The target is a Hedgehog/Intein (Hint) domain-containing protein from Alphaproteobacteria, possibly just one domain of it. Its binding site is mostly helical and mixes hydrophobic side chains with acidic ones.

Target sequence: MINSKTAIELQGIAALGGSLEVDGSRYTALELQGIAALLWPNAYLKVHNSASKTAMEMQDIASIKPGQVVFA

The starting binder is an antibody Fv: VH: QVQLVQSGAEVKKPGSSVKVSCKASGYTLTDYNMHWVRQAPGQGLEWIGVIYVKYDATAYNQKFKGRATITADKSTSTAYMELSSLRSEDTAVYYCARTQKPNDLDDALFAVWGQGTLVTVSS VL: QIQLTQSPSSLSASVGDRVTITCSASSSVDDMYWYQQKPGKAPKAWIYKTSNLQSGVPSRFSGSGSGTDYTLTISSLQPEDFATYYCQQSYLLPLTFGGGTKVEIK

Predicted complex (target, then binder):
């Protein structure tokens, strides 16, 4: 899982069609929403260590691209 | 000498579209990302989107998604921004801007700017 | 998106004055970028990564800050510094700018 790249680097990767698996404890909910917003239709964002996020934060992230965000 | 030269001013009616061109010289278009920014009269700067020219991929400010289309033509070294369904609040100077670093994903300093293109939307 | 709030929106100062412009982000960012814009002209890159001056920018300009709070300072205002200054964050798309600070010479 990714834990050292900046959020805007991950946004660039998502905008290029990349799917991502990230350490949720290293990224804020706002950053994860920003990354999810740029996913292509068949790409996904997997958020590891999702205990670091509240249920509300997880709802906000998941709503950006329904069906394309995975919490672990 | 790096330069961005934009197309001339446009007067448009509400509901129409505009396509602004930005011709790059002094560098290879695919080596740098190209951004579009607008400024309404007497107002601040607003980011529209970016084209990652090397990959022909785009990201948009959600405010403009569905209305803005950013493209690039490598053969003519020209980037384009098209804005559809124009409204009076779209009246602004539109700028293309190139980043300082080649194809850097995490540093979007706008080091080179076009001269701007005034788009006036009036009925 | 990350909102940037500049303060003040405008100021009048005398030649030789110390001028400080602030930029406050709605959430933490890693750095701040600054542009100078004169009337009728495109913005110019001025300060990058918080404290680095673009080539040709006079040493009387400086930038500082971290987290949510950033400043641009002019140590001794000169007549050619009459312009509007914008902060910009490059931390997260959509890229956003502050509302601008218009600096007028008294």
């Amino acid at each position: 899982m990714i834990n050292s790249k900046t959020a805007i680097e991950l946004q660039g990767i998502a905008a290029l069609g990349g799917s991502l698996e990230v350490d949720g404890s290293r990224y804020t909910a706002l950053e994860l929403q920003g990354i999810a917003a740029l996913l292509w239709p068949n790409a996904y964002l997997k958020v590891h260590n999702s205990a670091s996020k509240t249920a509300m934060e997880m709802q906000d992230i998941a709503s950006i691209k329904p069906g394309q965000v995975v919490f672990a | 000498q790096v330069q961005l030269v934009q197309s001339g001013a446009e007067v448009k009616k509400p509901g129409s579209s505009v396509k602004v061109s930005c011709k790059a010289s002094g560098y290879t278009l695919t080596d740098y990302n190209m951004h579009w920014v607008r400024q309404a009269p007497g107002q601040g700067l607003e980011w529209i989107g970016v084209i990652y020219v090397k990959y022909d991929a785009t990201a948009y400010n959600q405010k403009f998604k569905g209305r803005a289309t950013i493209t690039a033509d490598k053969s003519t070294s020209t980037a384009y921004m098209e804005l559809s369904s124009l409204r009076s609040e779209d009246t602004a100077v539109y700028y293309c801007a190139r980043t300082q670093k080649p194809n850097d994903l995490d540093d979007a300093l706008f080091a080179v700017w076009g001269q701007g293109t005034l788009v006036t939307v009036s009925s | 998106q990350i909102q940037l709030t500049q303060s003040p929106s405008s100021l009048s100062a005398s030649v030789g004055d110390r001028v400080t412009i602030t930029c406050s982000a709605s959430s933490s960012v890693d750095d701040m970028y600054w542009y100078q814009q004169k009337p009728g002209k495109a913005p110019k890159a001025w300060i990058y990564k918080t404290s680095n001056l673009q080539s040709g920018v006079p040493s009387r300009f400086s930038g500082s800050g971290s987290g949510t709070d950033y400043t641009l300072t002019i140590s001794s205002l000169q007549p050619e510094d009459f312009a509007t200054y914008y902060c910009q964050q490059s931390y997260l798309l959509p890229l956003t700018f502050g509302g601008g600070t218009k600096v007028e010479i008294k």

Binder residues carry H: for the heavy chain or L: for the light, target residues have no prefix, and numbering is sequential along each chain. Initially, CDR-H2 rests against L16 and L38, CDR-H3 against E9, and CDR-L3 against I8, Q11, L30 and E31. Each mutant is made from and compared with the template, the best design so far. All structures and binding effects are computed, not measured, and may be mistaken.

Problem. Weaker or stronger: the binder with H:D106S + L:S27Y + L:L93D?

Solution. Much weaker, by prediction, with no reliable bound structure. H:D106S removes a negative charge beside E9, and L:S27Y enlarges a CDR-L1 residue that grazes L30. In the template, L:L93 lies against I8 and Q11, with a backbone hydrogen bond to Q11. Aspartate may be poorly suited beside hydrophobic I8, but the edits cannot be separated.

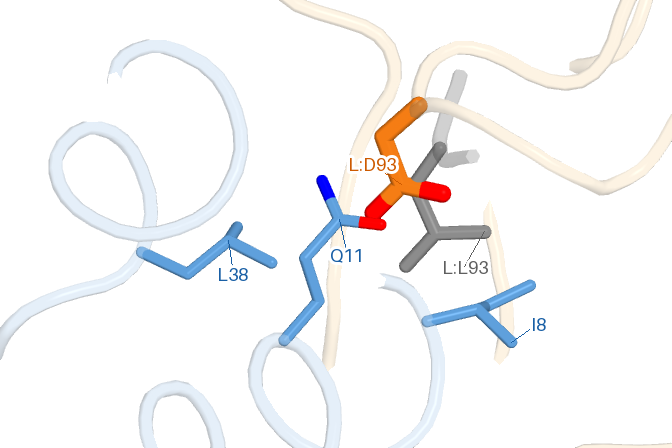
L:L93D overlaid on the template's pose, with the old side chain gray, the new one orange, and target I8, Q11 and L38 blue. These views use one predicted model apiece and draw its polar contacts as dashes; the description keeps to bonds found in a majority of the models.

Problem. Could you help me understand how H:Y52M + H:A59Q + L:L93Y affects recognition of the target?

Solution. Predicted recognition suffers greatly, and the binder cannot be placed with confidence. In the template's CDR-H2, H:Y52 skims G12, A15 and L16, while H:A59 sits against L38. Glutamine beside L38 and tyrosine beside I8 both add bulk and polarity, which these hydrophobic spots may not accommodate.

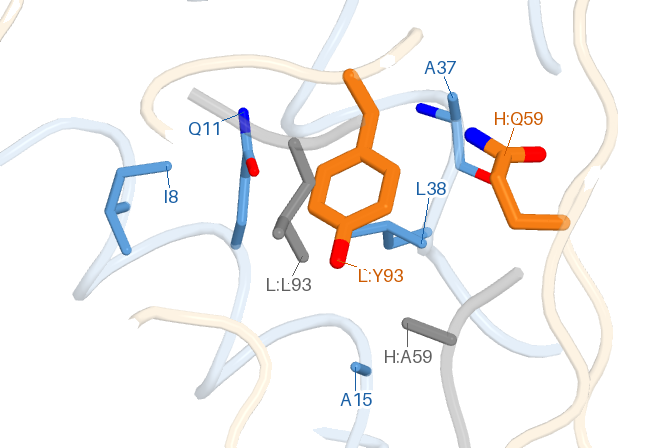
L:L93Y and H:A59Q with target I8, Q11, A15, A37 and L38.

Problem. How does H:Y55V + H:L105D + H:D106K change affinity?

Solution. It is predicted to lower it sharply, leaving no dependable pose. H:Y55V removes the ring that covers L16. Both CDR-H3 positions contact E9 in the template, so although lysine could attract that glutamate, the new aspartate could repel it.

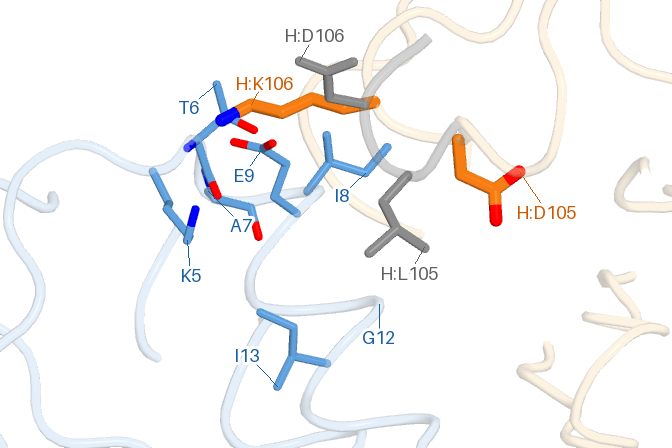
H:L105D and H:D106K overlaid on the template's pose, near target T6, I8, E9 and G12.

Problem. Can you tell me whether H:D106W + L:S27F + L:L92I damages the interface?

Solution. Yes, modelled binding suffers badly, and no convincing complex emerges. Large aromatics replace small residues near E9 and L30. L:L92, which nestles against Q11, L30 and E31, becomes branched closer to its backbone. Crowding is a plausible cause.

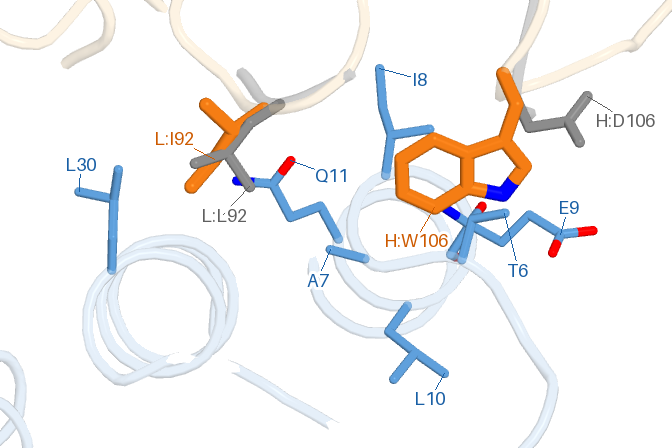
H:D106W and L:L92I overlaid on the template's pose, near target T6, E9, Q11 and L30.

Problem. Weaker or stronger: the binder with L:S90G?

Solution. Stronger, by prediction, and this mutant becomes the template. This CDR-L3 position only brushes I8, before and after. The gains appear in CDR-H3, where H:L105 now reaches G12 and H:D106 hydrogen-bonds to T6. Removing the serine side chain may let the neighbouring loops settle more closely onto the target.

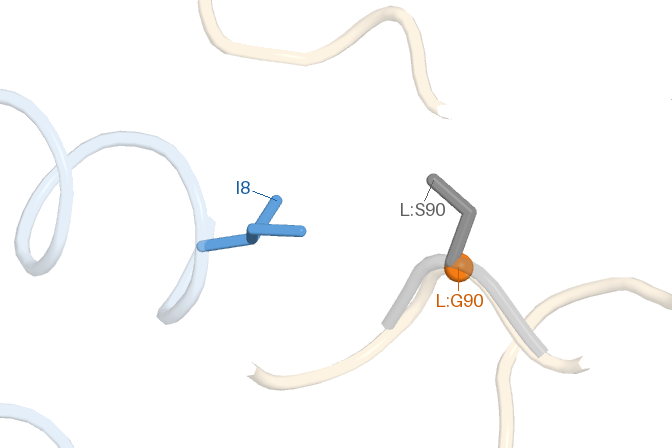
L:S90G with target I8.

Problem. I wonder what H:A59G + H:L105N + L:Y91N does to recognition?

Solution. Recognition is expected to suffer severely, and the binding geometry becomes uncertain. The edits remove the methyl group against L38, the leucine over E9 and G12, and the tyrosine that touches and hydrogen-bonds to E31. The combined loss of nonpolar surface may be responsible.

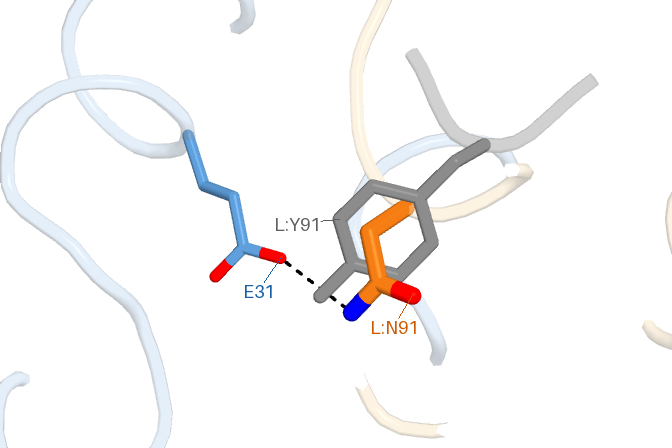
L:Y91N with target E31.

Problem. How does H:D106Y + L:L92I + L:L93V change affinity?

Solution. Computed affinity falls steeply, and the binder shifts. H:Y106 meets I8 and E9 but lacks the aspartate's hydrogen bond to T6. L:I92 retains L30 and E31, while L:V93 keeps the backbone bond to Q11 but trades packing against I8 and Q11 for L38. H:L105 exchanges E9 for L16, H:A57 moves from L16 to W40, and H:Y52 gains A15. The new contacts apparently fail to replace the old, even with the repulsion at E9 gone.

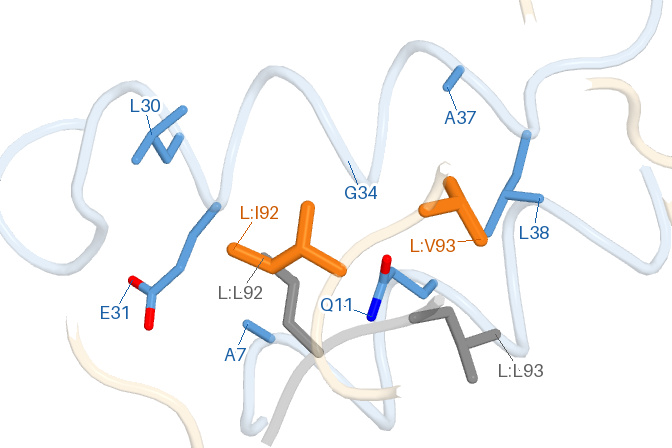
L:L92I and L:L93V near target Q11, L30, E31 and L38.

Problem. Would you say that L:L93F damages the interface?

Solution. Yes, predicted binding suffers. Phenylalanine preserves the contacts with I8 and Q11, including the backbone bond, and adds L38, while H:L105 gains L16. The contacts do not explain the decline; perhaps the rigid ring fits less comfortably than leucine.

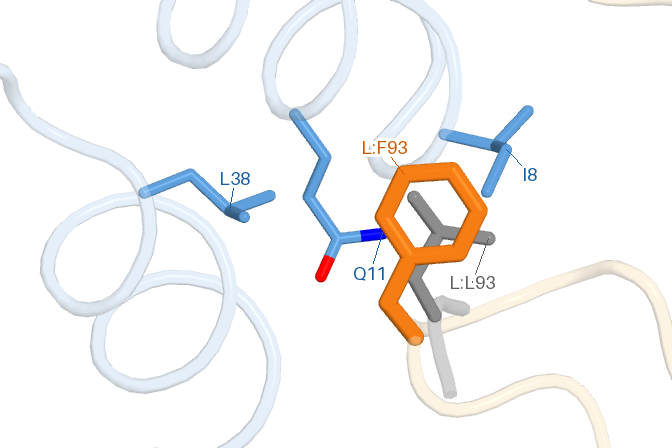
L:L93F with target I8, Q11 and L38.

Problem. Weaker or stronger: the binder with H:L105N + L:S27W + L:L93T?

Solution. Far weaker in the prediction, which yields no trustworthy pose. The leucines against E9 and G12 and against I8 and Q11 both become polar, while a bulky tryptophan replaces the serine near L30. Lost hydrophobic packing is a reasonable guess.

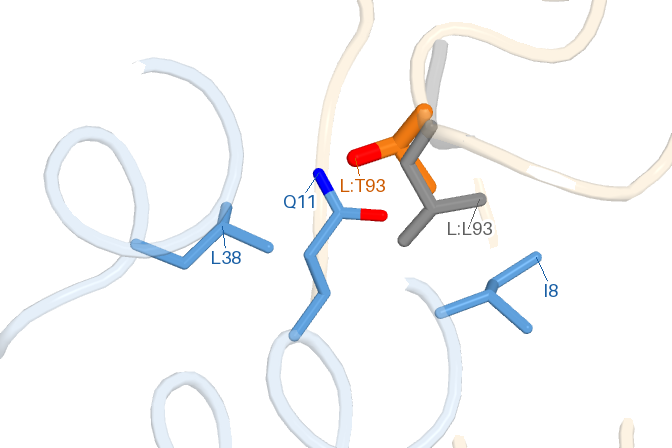
L:L93T overlaid on the template's pose, with target I8, Q11 and L38.

Problem. Could you explain the effect of H:A57L + L:S27K + L:L93V on recognition?

Solution. Modelled recognition deteriorates greatly, with no clear bound arrangement. H:A57 in CDR-H2 already presses against L16, so leucine may lack room. The shorter valine beside I8 and Q11, or the new charge near L30, could also contribute.

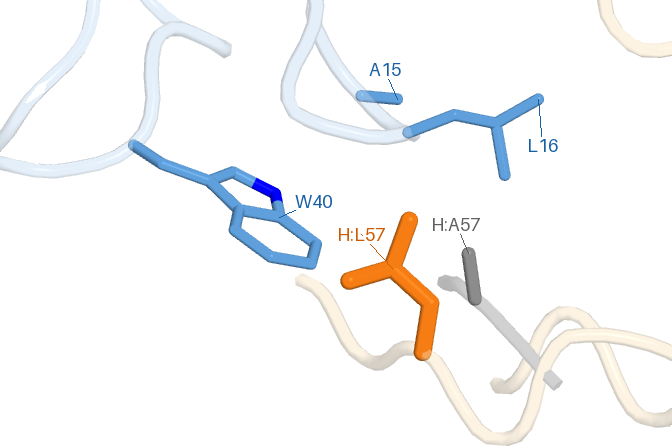
H:A57L with target A15, L16 and W40.

Problem. How does H:A108N + L:Q54E + L:Y91S change affinity?

Solution. It is predicted to raise it, and all three edits enter the template. L:S91 gives up the tyrosine's packing and hydrogen bond with E31 and only skims A7 and I8. H:N108 in CDR-H3 grazes I8, where alanine has no lasting contact, and L:Q54E in CDR-L2 stays off the interface. These contacts do not account for the gain, but they suggest that the bond to E31 is dispensable.

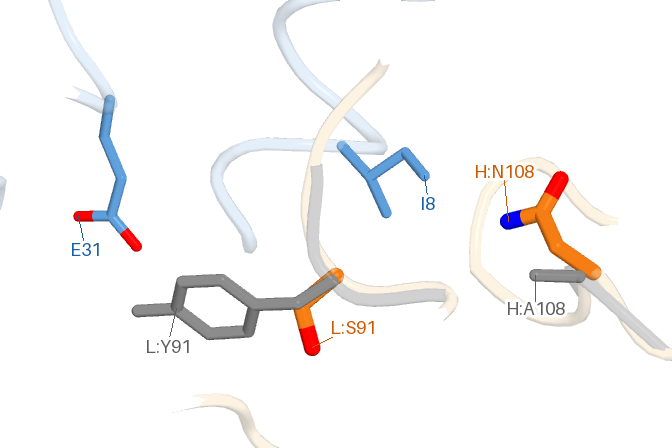
L:Y91S and H:A108N with target I8 and E31.

Problem. Can you tell me whether H:T30S + H:A57G + H:N108A damages the interface?

Solution. No, binding is predicted to benefit, and this mutant becomes the template. H:G57 has only a glancing contact with L16, while H:Y52 now lies against G12. Glycine may give CDR-H2 room to settle, though its effect is not isolated. H:T30S in CDR-H1 makes no persistent contact either way, and H:N108A restores the original alanine, giving up the light touch on I8.

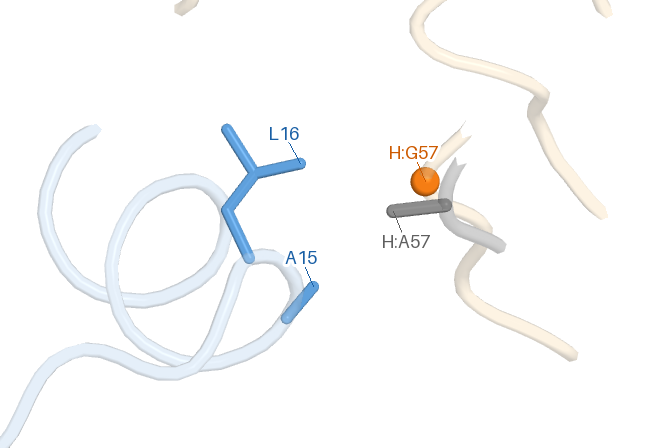
H:A57G with target A15 and L16.

Problem. Weaker or stronger: the binder with H:L105N + L:G90S + L:L93F?

Solution. Weaker, as computed. H:N105 loses the leucine's hold on E9 and G12, and neighbouring H:D106 loses its packing and hydrogen bond with T6. L:S90 still brushes I8, and L:F93 retains I8 and Q11. All three edits may contribute, since the earlier single edits favor glycine and leucine at these light-chain positions.

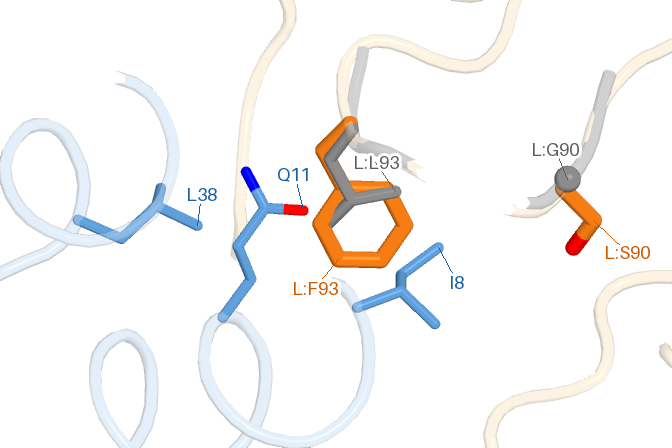
L:L93F and L:G90S with target I8, Q11 and L38.

Problem. I wonder how well the binder recognises the target with H:P102D + H:L105F + L:S91R?

Solution. Predicted recognition is far poorer. Yet L:R91 forms a salt bridge with E31, and H:F105 keeps E9 and G12 while adding L16. H:Y52 loses L16, perhaps displaced by the new ring. H:P102D has no stable target contact before or after, but losing proline could loosen CDR-H3. The contacts alone leave so large a drop unexplained.

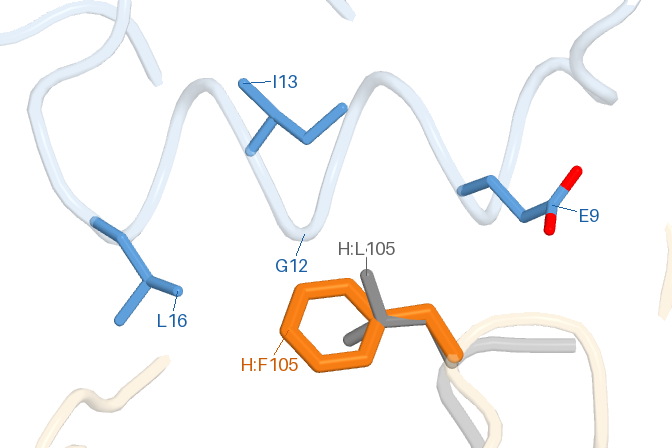
H:L105F with target E9, G12, I13 and L16.

Problem. How does H:G57D change affinity?

Solution. It lowers predicted affinity drastically, and no credible pose remains. The glycine lies at the edge of L16, so aspartate probably forces bulk and charge into a tight hydrophobic spot. That fits the appearance of glycine here in an improved mutant and leucine in a much weaker one.

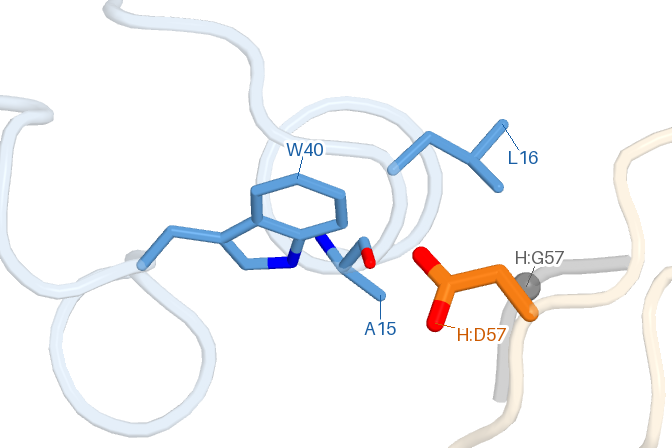
H:G57D with target A15, L16 and W40.

The best design is the template produced by the twelfth mutant. It differs from the start by H:T30S + H:A57G + L:Q54E + L:S90G + L:Y91S and is predicted to bind far better, with a confidently modelled interface.

Its sequence: VH: QVQLVQSGAEVKKPGSSVKVSCKASGYTLSDYNMHWVRQAPGQGLEWIGVIYVKYDGTAYNQKFKGRATITADKSTSTAYMELSSLRSEDTAVYYCARTQKPNDLDDALFAVWGQGTLVTVSS VL: QIQLTQSPSSLSASVGDRVTITCSASSSVDDMYWYQQKPGKAPKAWIYKTSNLESGVPSRFSGSGSGTDYTLTISSLQPEDFATYYCQQGSLLPLTFGGGTKVEIK

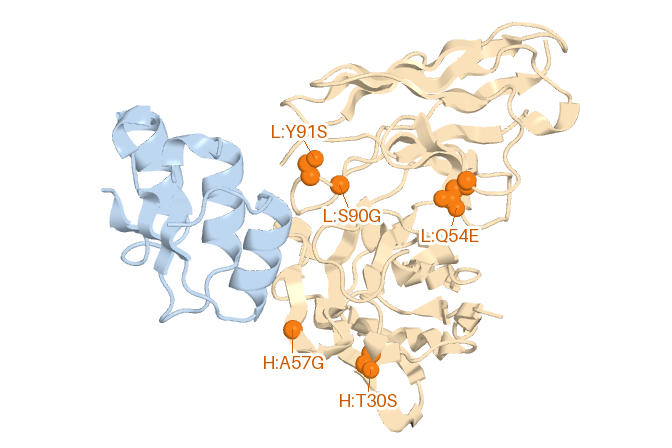
The final complex, with the target pale blue, the binder pale orange, and side chains that differ from the start as orange spheres.

The predictions favor an interface carried by leucines and tyrosines: H:L105 on E9 and G12, L:L92 on Q11, L30 and E31, L:L93 on I8 and Q11 with a backbone bond to Q11, H:Y52 on G12 and L16, and H:Y55 on L16. Small H:A59 meets L38, and H:D106 hydrogen-bonds to T6. Like charges persist between H:D106 and E9 and between framework H:K65 and target K65. Around these contacts, the predictions favor small residues: L:G90 most clearly, with H:G57 and L:S91 arriving alongside other edits.

The clearest things to avoid are aspartate in place of H:G57 and phenylalanine in place of L:L93. Combined edits also argue against polar or aromatic replacements for H:L105 and L:L93, and against replacing H:D106. On this target, extra contacts or a new salt bridge do not by themselves mean better predicted binding.